Mutations in a nanobody designed against bacterial ribosomal protein bL21

The surface that the nanobody covers on bL21, a protein of the large ribosomal subunit, is formed by several strands and a neighbouring loop. It mixes hydrophobic side chains with polar and charged ones. All structures and outcomes described here are computed predictions, and none has been measured in an experiment.

Target sequence: MYAVVRTGGQQYRVSTGDTITVKRLEAEVGAEVELSDILLIAGGDAGPQIGAPVVDGAVVRARVDSHQKGDKRETFKYIRRHRSRVRRGFRPSETTLTITAVEA

Starting nanobody sequence: QVQLQESGGGLVQAGGSLRLSCAASGQGFRILAMGWFRQAPGKEREFVALIIFDLDSTYYADSVQGRFTISRDNAETTVYLQMNSLKPEDTAVYYCAALALPLRLGHLVKLYWGQGTQVTVSS

A model of the two together, with the target as the first chain:
Amino acid sequence: MYAVVRTGGQQYRVSTGDTITVKRLEAEVGAEVELSDILLIAGGDAGPQIGAPVVDGAVVRARVDSHQKGDKRETFKYIRRHRSRVRRGFRPSETTLTITAVEA
Amino acid sequence: QVQLQESGGGLVQAGGSLRLSCAASGQGFRILAMGWFRQAPGKEREFVALIIFDLDSTYYADSVQGRFTISRDNAETTVYLQMNSLKPEDTAVYYCAALALPLRLGHLVKLYWGQGTQVTVSS
């Protein structure tokens, strides 16, 4: 049994025991969170459940394993005087989750 | 990227049949599921039929069960919707949808939609 969940503008195929990395969520490491934006559940006893737009009554539970910054990326910005450029590093904020349950 | 090409829509009398096709193309992905949705004027888009490739399973909305059959071509990523015993309430724009997993991205999936094809069932 698996679910397709949407979080942070992205969609993920998940089963119990999977580890995924998503856009930063506001929960403490070790906390359990519910992912409620479920588009599809497949492989369950009742057949598939299709979102319209989301699957009502379904729950995906996950444990927050860590928060981190993603890989460093470079940006730069023109400074109009002297035509110089200032480089700025930035790293996207991420949350790593372990899926603990897919409940249909 | 996934590209979806739909065909087979048209005008048909009640009790008649139509067959819709949706061909998925592109590289660097695996399709997990394909399906059909429909939208009648003034109504929300509703589910019609789904085929889940890795489970080799098909599923239908109650309103079409026993009348519509979804199938696929194993040689190409093409999905068909055979629509029998058509009724005026089946009149809608039919959209193909595909759920695809980019081969490099682990659990990340993307949902793609076709442009839609009109099906009109006259009394």
């Amino acid at each position: 049994m698996y679910a397709v969940v949407r979080t942070g503008g992205q969609q993920y195929r998940v089963s119990t025991g999977d580890t995924i990395t998503v856009k930063r969520l506001e929960a403490e490491v070790g906390a359990e969170v519910e992912l409620s934006d479920i588009l599809l559940i497949a492989g369950g006893d009742a057949g598939p459940q299709i979102g319209a737009p989301v699957v009502d009554g379904a729950v995906v539970r996950a444990r927050v394993d860590s928060h981190q910054k993603g890989d460093k990326r470079e940006t730069f910005k023109y400074i109009r005087r002297h035509r110089s450029r200032v480089r700025r590093g930035f790293r996207p904020s991420e949350t790593t989750l372990t899926i603990t349950a897919v409940e249909a | 990227q996934v590209q979806l090409q739909e065909s087979g829509g048209g005008l048909v009398q009640a009790g008649g049949s139509l067959r819709l096709s949706c061909a998925a193309s592109g590289q660097g992905f695996r399709i997990l599921a394909m399906g059909w949705f429909r939208q009648a004027p003034g109504k929300e888009r509703e589910f019609v039929a789904l085929i889940i490739f890795d489970l080799d399973s098909t599923y239908y909305a109650d309103s079409v069960q026993g009348r519509f059959t979804i199938s696929r071509d194993n040689a190409e990523t093409t999905v068909y919707l055979q629509m029998n015993s058509l009724k005026p309430e089946d009149t809608a724009v039919y959209y193909c949808a595909a759920l695809a997993l980019p081969l490099r991205l682990g659990h990340l999936v993307k949902l793609y939609w076709g442009q839609g094809t009109q099906v009109t069932v006259s009394s």

Residues are numbered sequentially along each chain, without an antibody numbering scheme. Each round mutates the running best, initially the starting nanobody, and is compared with it.

Round 1 changes His107 to Arg in the binder's CDR3. The histidine forms a backbone-to-backbone hydrogen bond with target Arg13 and rests against target Asp18 and Ile20. The variant scores far below the starting design and is discarded. It has no reliable pose, so the cause is uncertain, but a long, positively charged side chain may sit poorly beside target Arg13.

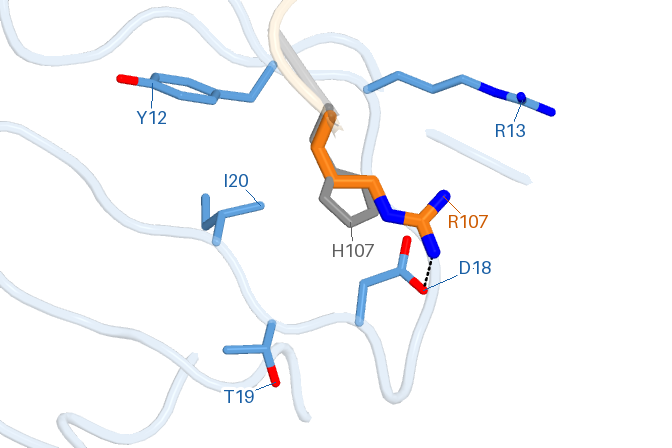
His107 to Arg near target Arg13, Asp18 and Ile20, with the old side chain in gray, the new one in orange and target residues in blue. In every panel, a dashed line is a polar contact in that particular model; the discussion ignores those that don't recur across predictions.

Round 2 combines Leu32 to Phe in CDR1, Leu55 to Tyr in CDR2, and Leu99 to Pro and Leu108 to Ser in CDR3. In that order, the leucines touch target Arg13, Ala42, Val4, and the Gln10 and Tyr12 pair. The modelled interface deteriorates sharply, and the set is dropped. No placement is trustworthy. Proline could distort CDR3 and serine offers little surface for packing, but neither can be singled out.

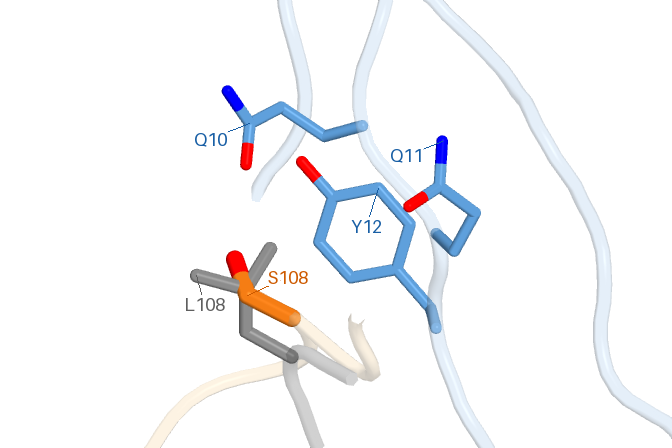
Leu108 to Ser beside target Gln10, Gln11 and Tyr12, with the variant laid onto the earlier pose.

In round 3 the mutation is Ile52 to Val, at a CDR2 residue that only grazes target Tyr2, Ala42 and Pro48. Predicted affinity is essentially unchanged, and isoleucine stays. The valine settles against target Ala42, while binder His107 picks up target Tyr12. Removing one methyl group from a loosely packed residue probably costs little.

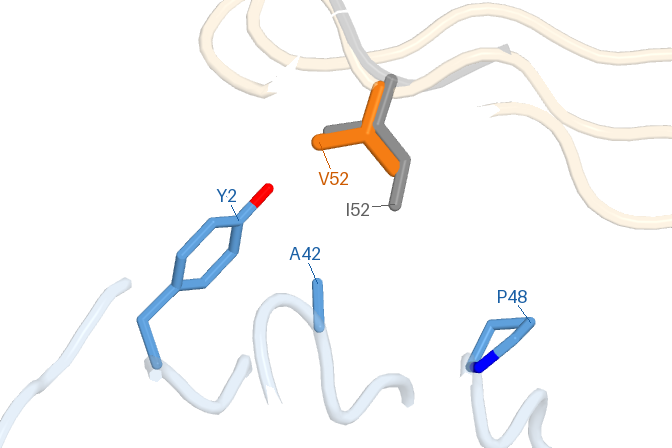
Ile52 to Val among target Tyr2, Ala42 and Pro48.

Round 4 makes the mutations Leu32 to Ala, Tyr59 to Phe, Leu108 to Tyr and Val109 to Trp. Binder Leu32 contacts target Arg13, Tyr59 in CDR2 covers target Gly47 and Pro48, and Leu108 meets target Gln10 and Tyr12. Val109 lies against target Gln11 and Tyr12 and hydrogen bonds to Gln11, backbone to backbone. By the model, this variant is much less likely to bind, and it is set aside. Its position on the target is unresolved. Adjacent large rings may crowd the backbone pairing, although the other mutations could contribute.

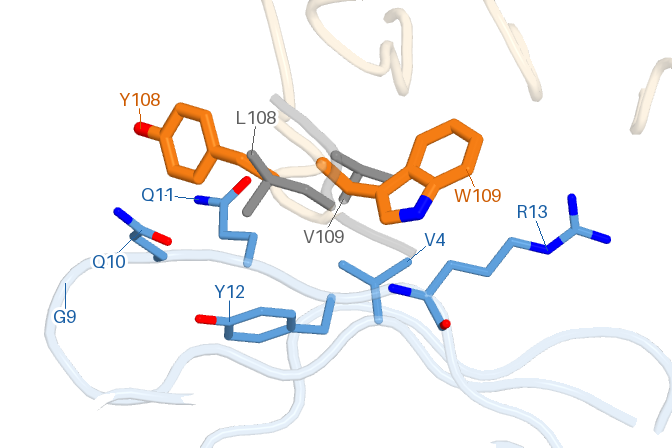
Val109 to Trp and Leu108 to Tyr near target Val4 and the stretch from Gly9 to Arg13.

Round 5 brings together Leu32 to Tyr, Ile52 to Val, Asp54 to Glu and Leu108 to Asp. Binder Asp54, in CDR2, forms a salt bridge with target Arg13, which Leu32 also touches. Ile52 is in light contact around target Ala42, and Leu108 leans on target Gln10 and Tyr12. The combination is expected to reduce affinity greatly and is not kept. No dependable pose emerges. Val52 is harmless alone, so suspicion falls on the others, including the charge placed where a leucine meets an aromatic ring.

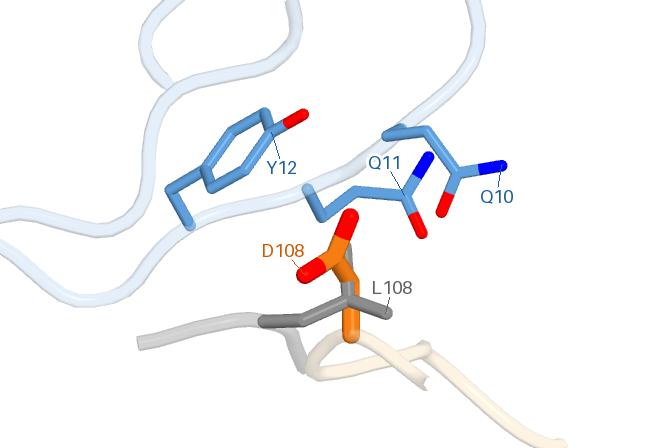
Leu108 to Asp beside target Gln10, Gln11 and Tyr12, with the variant superimposed on the earlier pose.

Round 6 tests His107 to Tyr, replacing the ring that lies on target Asp18 and Ile20. The design scores below the running best, so histidine remains. Tyrosine keeps the backbone bond to target Arg13, packs against target Tyr12 and Ile20, and hydrogen bonds to the backbone of target Thr21. However, it leaves Asp18, and binder Val109 loses target Tyr12. The larger ring appears to disturb more useful packing than it adds.

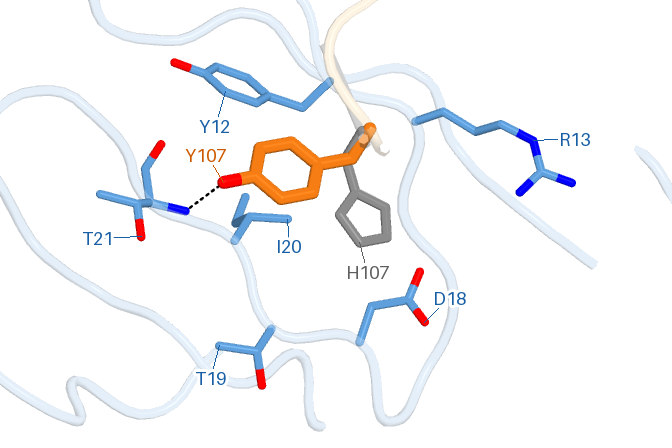
Tyr in place of His107, with target Tyr12, Arg13, Asp18, Ile20 and Thr21.

Round 7 changes Tyr59 to Asn, at the binder residue spread over Gly47 and Pro48 of the target loop. The modelled interface improves, and this design becomes the running best. Asparagine hydrogen bonds to the backbone of target Pro48. Binder Ser57 now reaches that proline and Ile52 packs against target Ala42, although the salt bridge from binder Asp54 to target Arg13 disappears. A short amide suits exposed loop backbone and probably lets CDR2 sit closer.

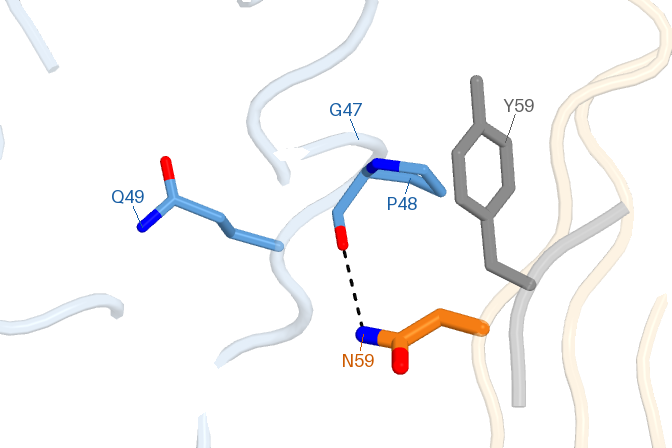
Tyr59 to Asn next to target Gly47, Pro48 and Gln49.

Round 8 introduces Gly106 to Pro at a CDR3 position without persistent target contact. The variant scores level with the running best and is not adopted. Proline makes no lasting contact either, and the loop seems to accept the added rigidity without benefiting from it.

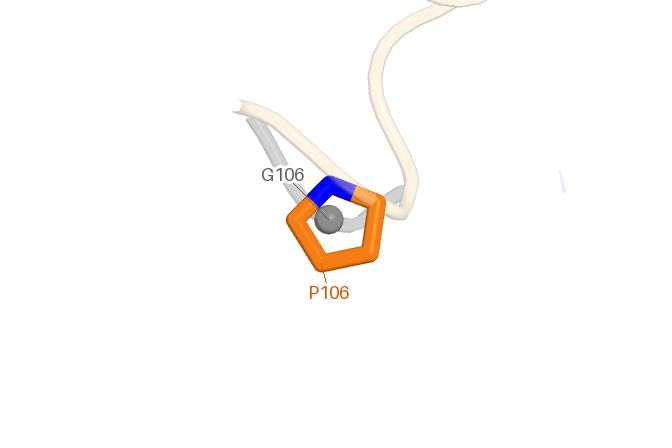
Gly106 to Pro, with no target residue near enough to be drawn.

The mutation in round 9 is Ile52 to Tyr. In the running best, this binder isoleucine packs against target Leu40, Ala42 and Pro48. A large reduction in affinity is predicted, and isoleucine is retained. The variant cannot be placed with confidence. Given the earlier tolerance of valine, the likely explanation is that this space holds a compact aliphatic group but not a phenol ring.

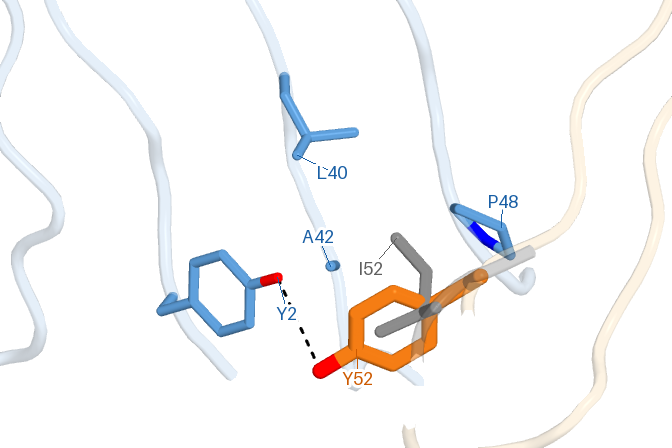
Ile52 to Tyr among target Tyr2, Leu40, Ala42 and Pro48.

Round 10 changes His107 to Glu. Besides its backbone pairing, the histidine now hydrogen bonds to the backbone of target Arg13 and Thr19, and it still touches target Asp18 and Ile20. The variant falls far below the running best in the model and is discarded. With no credible pose to inspect, repulsion from Asp18 is a plausible cause. The poor results with arginine and tyrosine suggest that histidine's size and hydrogen bonding also matter.

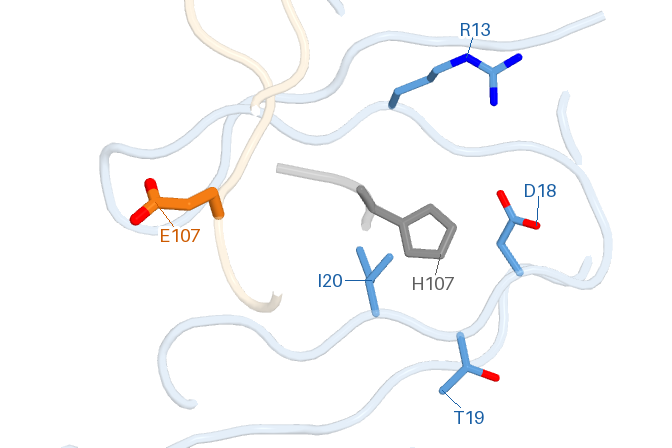
His107 to Glu near target Arg13, Asp18, Thr19 and Ile20, with the variant overlaid on the earlier pose.

Round 11 combines Leu55 to Phe, Thr58 to Tyr, Leu108 to Thr and Val109 to Arg. In CDR2, Leu55 touches target Ala42 and Thr58 brushes target Pro48. In CDR3, Leu108 lies on target Gln10 and Tyr12, and Val109 on target Gln11 and Arg13. The model makes binding much less likely, and none of these is carried forward. The pose is again indeterminate. An arginine beside target Arg13 could be both bulky and repulsive, but its effect is not isolated.

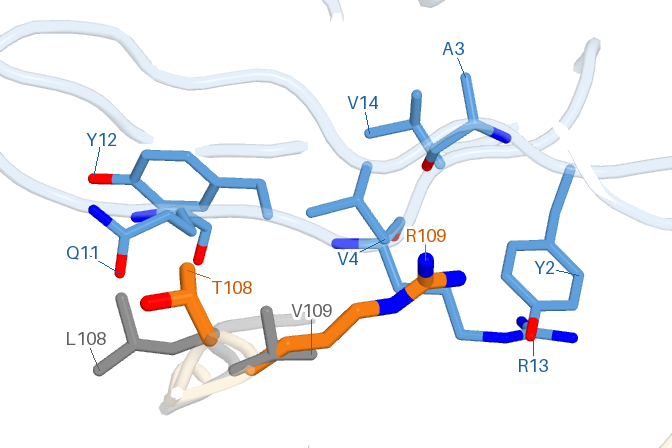
Val109 to Arg and Leu108 to Thr near target Val4, Gln11, Tyr12 and Arg13, with the variant laid onto the earlier pose.

Round 12 comprises Leu32 to Phe, Leu55 to Asp, Leu99 to Phe and Val109 to Ile. Binder Leu32 touches target Arg13, Leu55 touches target Ala42, and Leu99 only skims target Val4 and Leu40. Val109 contacts target Gln11 and Arg13. The set is expected to enhance affinity and becomes the running best. Phe32 reaches target Tyr2, Val4 and Arg13, Phe99 packs against target Leu40 and Ile50, and Ile109 adds target Val4. Asp55 has no regular partner. Binder Asp54 regains its salt bridge to target Arg13, which binder Leu101 now also touches. Fuller coverage of the hydrophobic patch may explain the gain, though no single mutation can be credited.

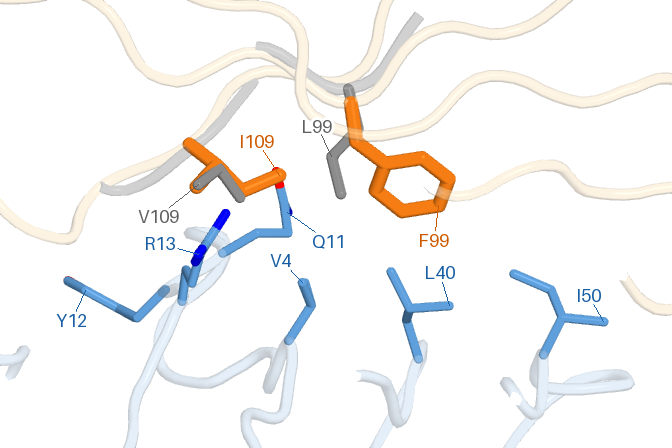
Val109 to Ile and Leu99 to Phe, with target Val4, Gln11, Arg13, Leu40 and Ile50.

Round 13 tests Ile109 to Leu, at the binder residue resting on target Val4, Gln11 and Arg13. The modelled interface deteriorates, and the mutation is dropped. Leucine preserves the backbone bond to target Gln11 but trades Arg13 for Tyr12. Elsewhere, binder Phe32 loses target Val4, Ile52 loses target Leu40, and Phe99 loses target Ile50. Branching farther from the backbone may prop the surfaces apart, whereas a beta-branched residue suits an extended strand.

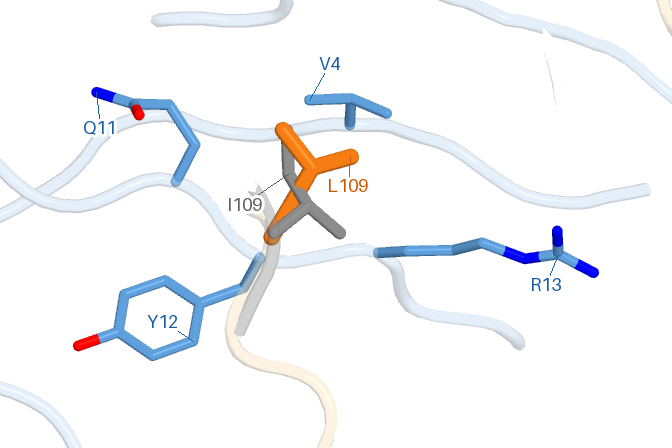
Ile109 to Leu beside target Val4, Gln11, Tyr12 and Arg13.

Round 14 makes the mutations Arg30 to Lys, Phe32 to Met, Phe99 to Arg and Leu108 to Phe. Binder Arg30, in CDR1, lies near the like charge of target Arg13. Phe32 covers target Tyr2, Val4 and Arg13, Phe99 covers target Leu40 and Ile50, and Leu108 meets target Gln10 and Tyr12. The variant scores far below the running best and is not kept. The nanobody shifts, and its His107 loses the backbone bond to target Arg13. Lys30 has no steady contact, Met32 makes only glancing ones, and Phe108 exchanges target Tyr12 for Gln11. Arg99 packs against target Leu39 and Ile50 and hydrogen bonds to the backbone of target Gly51 and Pro53. These new bonds apparently cannot compensate for the disrupted strand pairing.

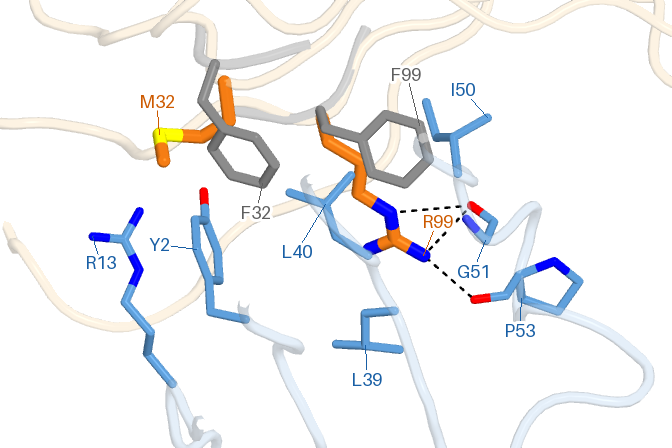
Phe99 to Arg and Phe32 to Met near target Tyr2, Leu39, Leu40 and Ile50, with the old binder laid onto the new pose.

Round 15 changes Ile109 to Val, restoring the original residue where isoleucine contacts target Val4, Gln11 and Arg13. By the model, the design is more likely to bind, and it becomes the running best. Valine keeps those contacts and the backbone bond to Gln11, and adds target Tyr12. The smaller beta-branched side chain seems to fit more neatly, which implies that the gain in round 12 comes from among the other mutations.

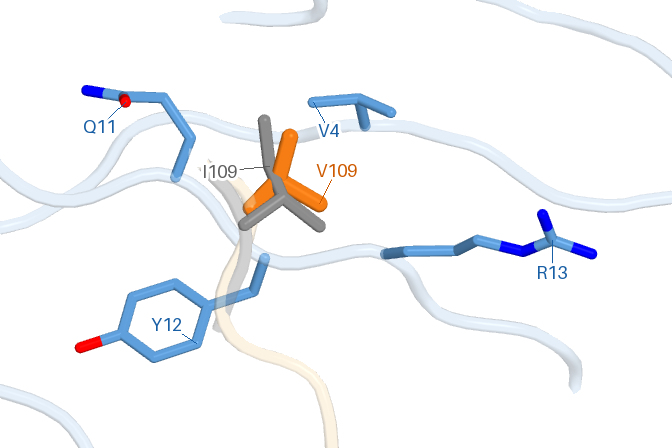
Ile109 to Val against target Val4, Gln11, Tyr12 and Arg13.

Round 16 reverses another mutation, Phe32 to Leu, removing the ring that touches target Tyr2, Val4 and Arg13. Expected affinity hardly moves, and phenylalanine stays. Leucine contacts only Arg13, and the salt bridge from binder Asp54 is lost. Meanwhile binder Leu50 gains target Ile50, Phe99 gains target Leu39, and His107 gains target Tyr12. These adjustments may offset the losses, and neither the ring nor the salt bridge appears essential.

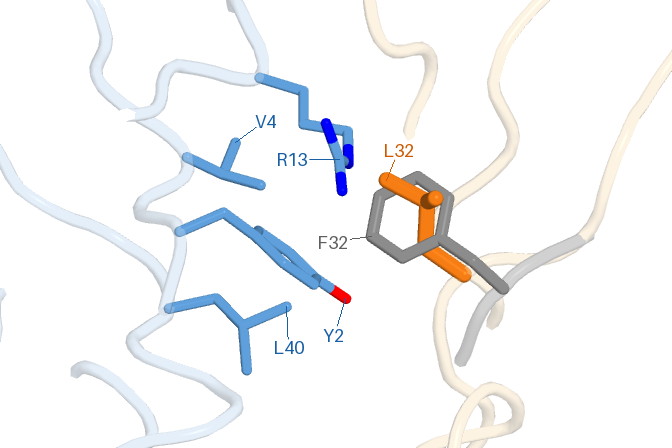
Phe32 to Leu near target Tyr2, Val4, Arg13 and Leu40.

In round 17 the mutation is Leu108 to Ile, at the binder residue lying on target Gln10 and Tyr12. The two designs score about the same, so leucine is retained. Isoleucine gives up Gln10 but holds Tyr12, suggesting that aliphatic packing on the tyrosine is the more useful contact.

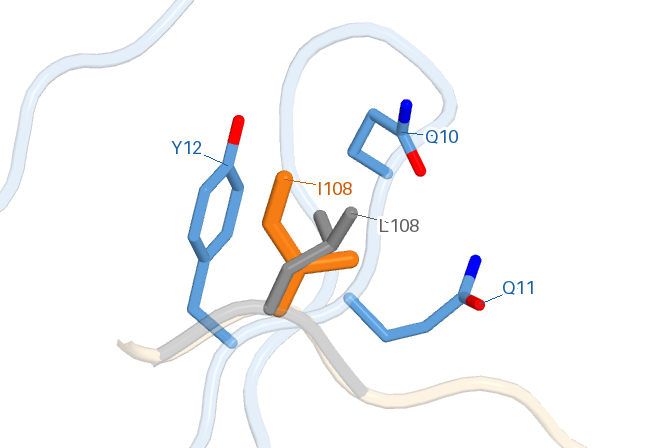
Leu108 to Ile alongside target Gln10, Gln11 and Tyr12.

Round 18 changes Leu101 to Ile, where CDR3 packs against target Arg13. The modelled interface is neither better nor worse, and the running best stands. Isoleucine only brushes the arginine, so this contact probably contributes little.

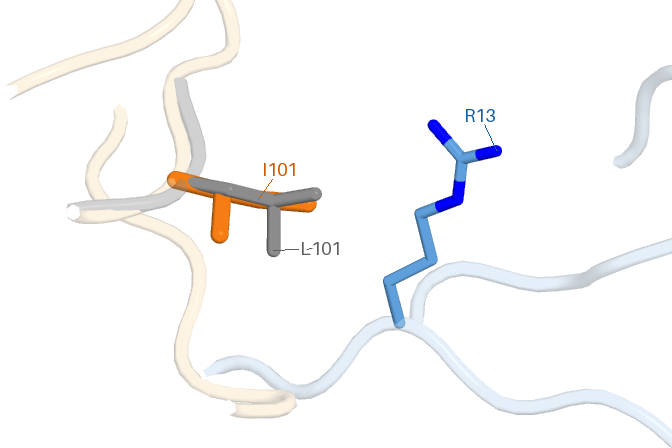
Leu101 to Ile beside target Arg13.

Round 19 combines Phe32 to Leu, Asn59 to Tyr, Phe99 to Arg and His107 to Arg. Binder Phe32 touches target Tyr2, Val4 and Arg13, and Asn59 bonds to the backbone of target Pro48. Phe99 lies on target Val4, Leu40 and Ile50, while His107 pairs with target Arg13 and touches Asp18 and Ile20. The set is expected to reduce affinity and is discarded. Leu32 keeps only Arg13, and Tyr59 packs against Pro48 and Ile50 without the hydrogen bond. Arg99 keeps Val4 and bonds to target Gln11 but leaves Leu40 and Ile50. Arg107 retains the backbone pairing and forms a salt bridge with Asp18, yet sits near the positive charge of Arg13. Earlier single mutations make Tyr59 and Arg107 likely liabilities, and the lost hydrophobic cover may add to them.

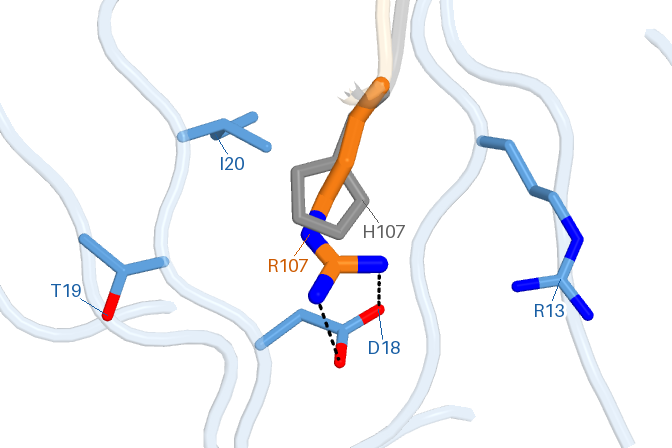
His107 to Arg with target Arg13, Asp18, Thr19 and Ile20.

The best design overall comes from round 15. It differs from the start by Leu32 to Phe, Leu55 to Asp, Tyr59 to Asn and Leu99 to Phe. It scores far above the starting nanobody, and its interface is predicted with confidence.

Final nanobody sequence: QVQLQESGGGLVQAGGSLRLSCAASGQGFRIFAMGWFRQAPGKEREFVALIIFDDDSTNYADSVQGRFTISRDNAETTVYLQMNSLKPEDTAVYYCAAFALPLRLGHLVKLYWGQGTQVTVSS

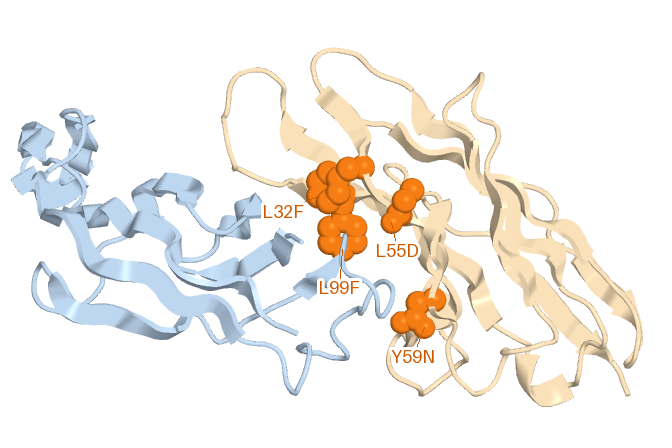
The final complex, with the target in pale blue, the binder in pale orange and side chains that differ from the start as orange spheres.

On this target, the predictions favor a CDR3 that pairs its backbone with target Gln11 and Arg13 through binder positions 109 and 107. Histidine is preferred at 107, beside target Asp18 and Ile20, and valine at 109. Leucine or isoleucine serves at 108, against target Tyr12. Along the target loop, the predictions favor asparagine at binder position 59 to bond with the Pro48 backbone and a compact aliphatic residue at 52, while framework Phe47 rests on target Ile50.

The hydrophobic patch of target Val4, Leu40 and Ile50 appears to suit phenylalanine at binder position 99, although its contribution is never separated from that of Asp55. Position 32 accepts phenylalanine or leucine, positions 101 and 106 show some latitude, and the salt bridge from binder Asp54 seems dispensable. The predictions argue against tyrosine at 52, leucine at 109, and arginine, glutamate or tyrosine at 107. Less certainly, since the evidence comes from combined mutations, they also disfavor arginine at 99 and aromatic, polar or charged residues at 108 and 109.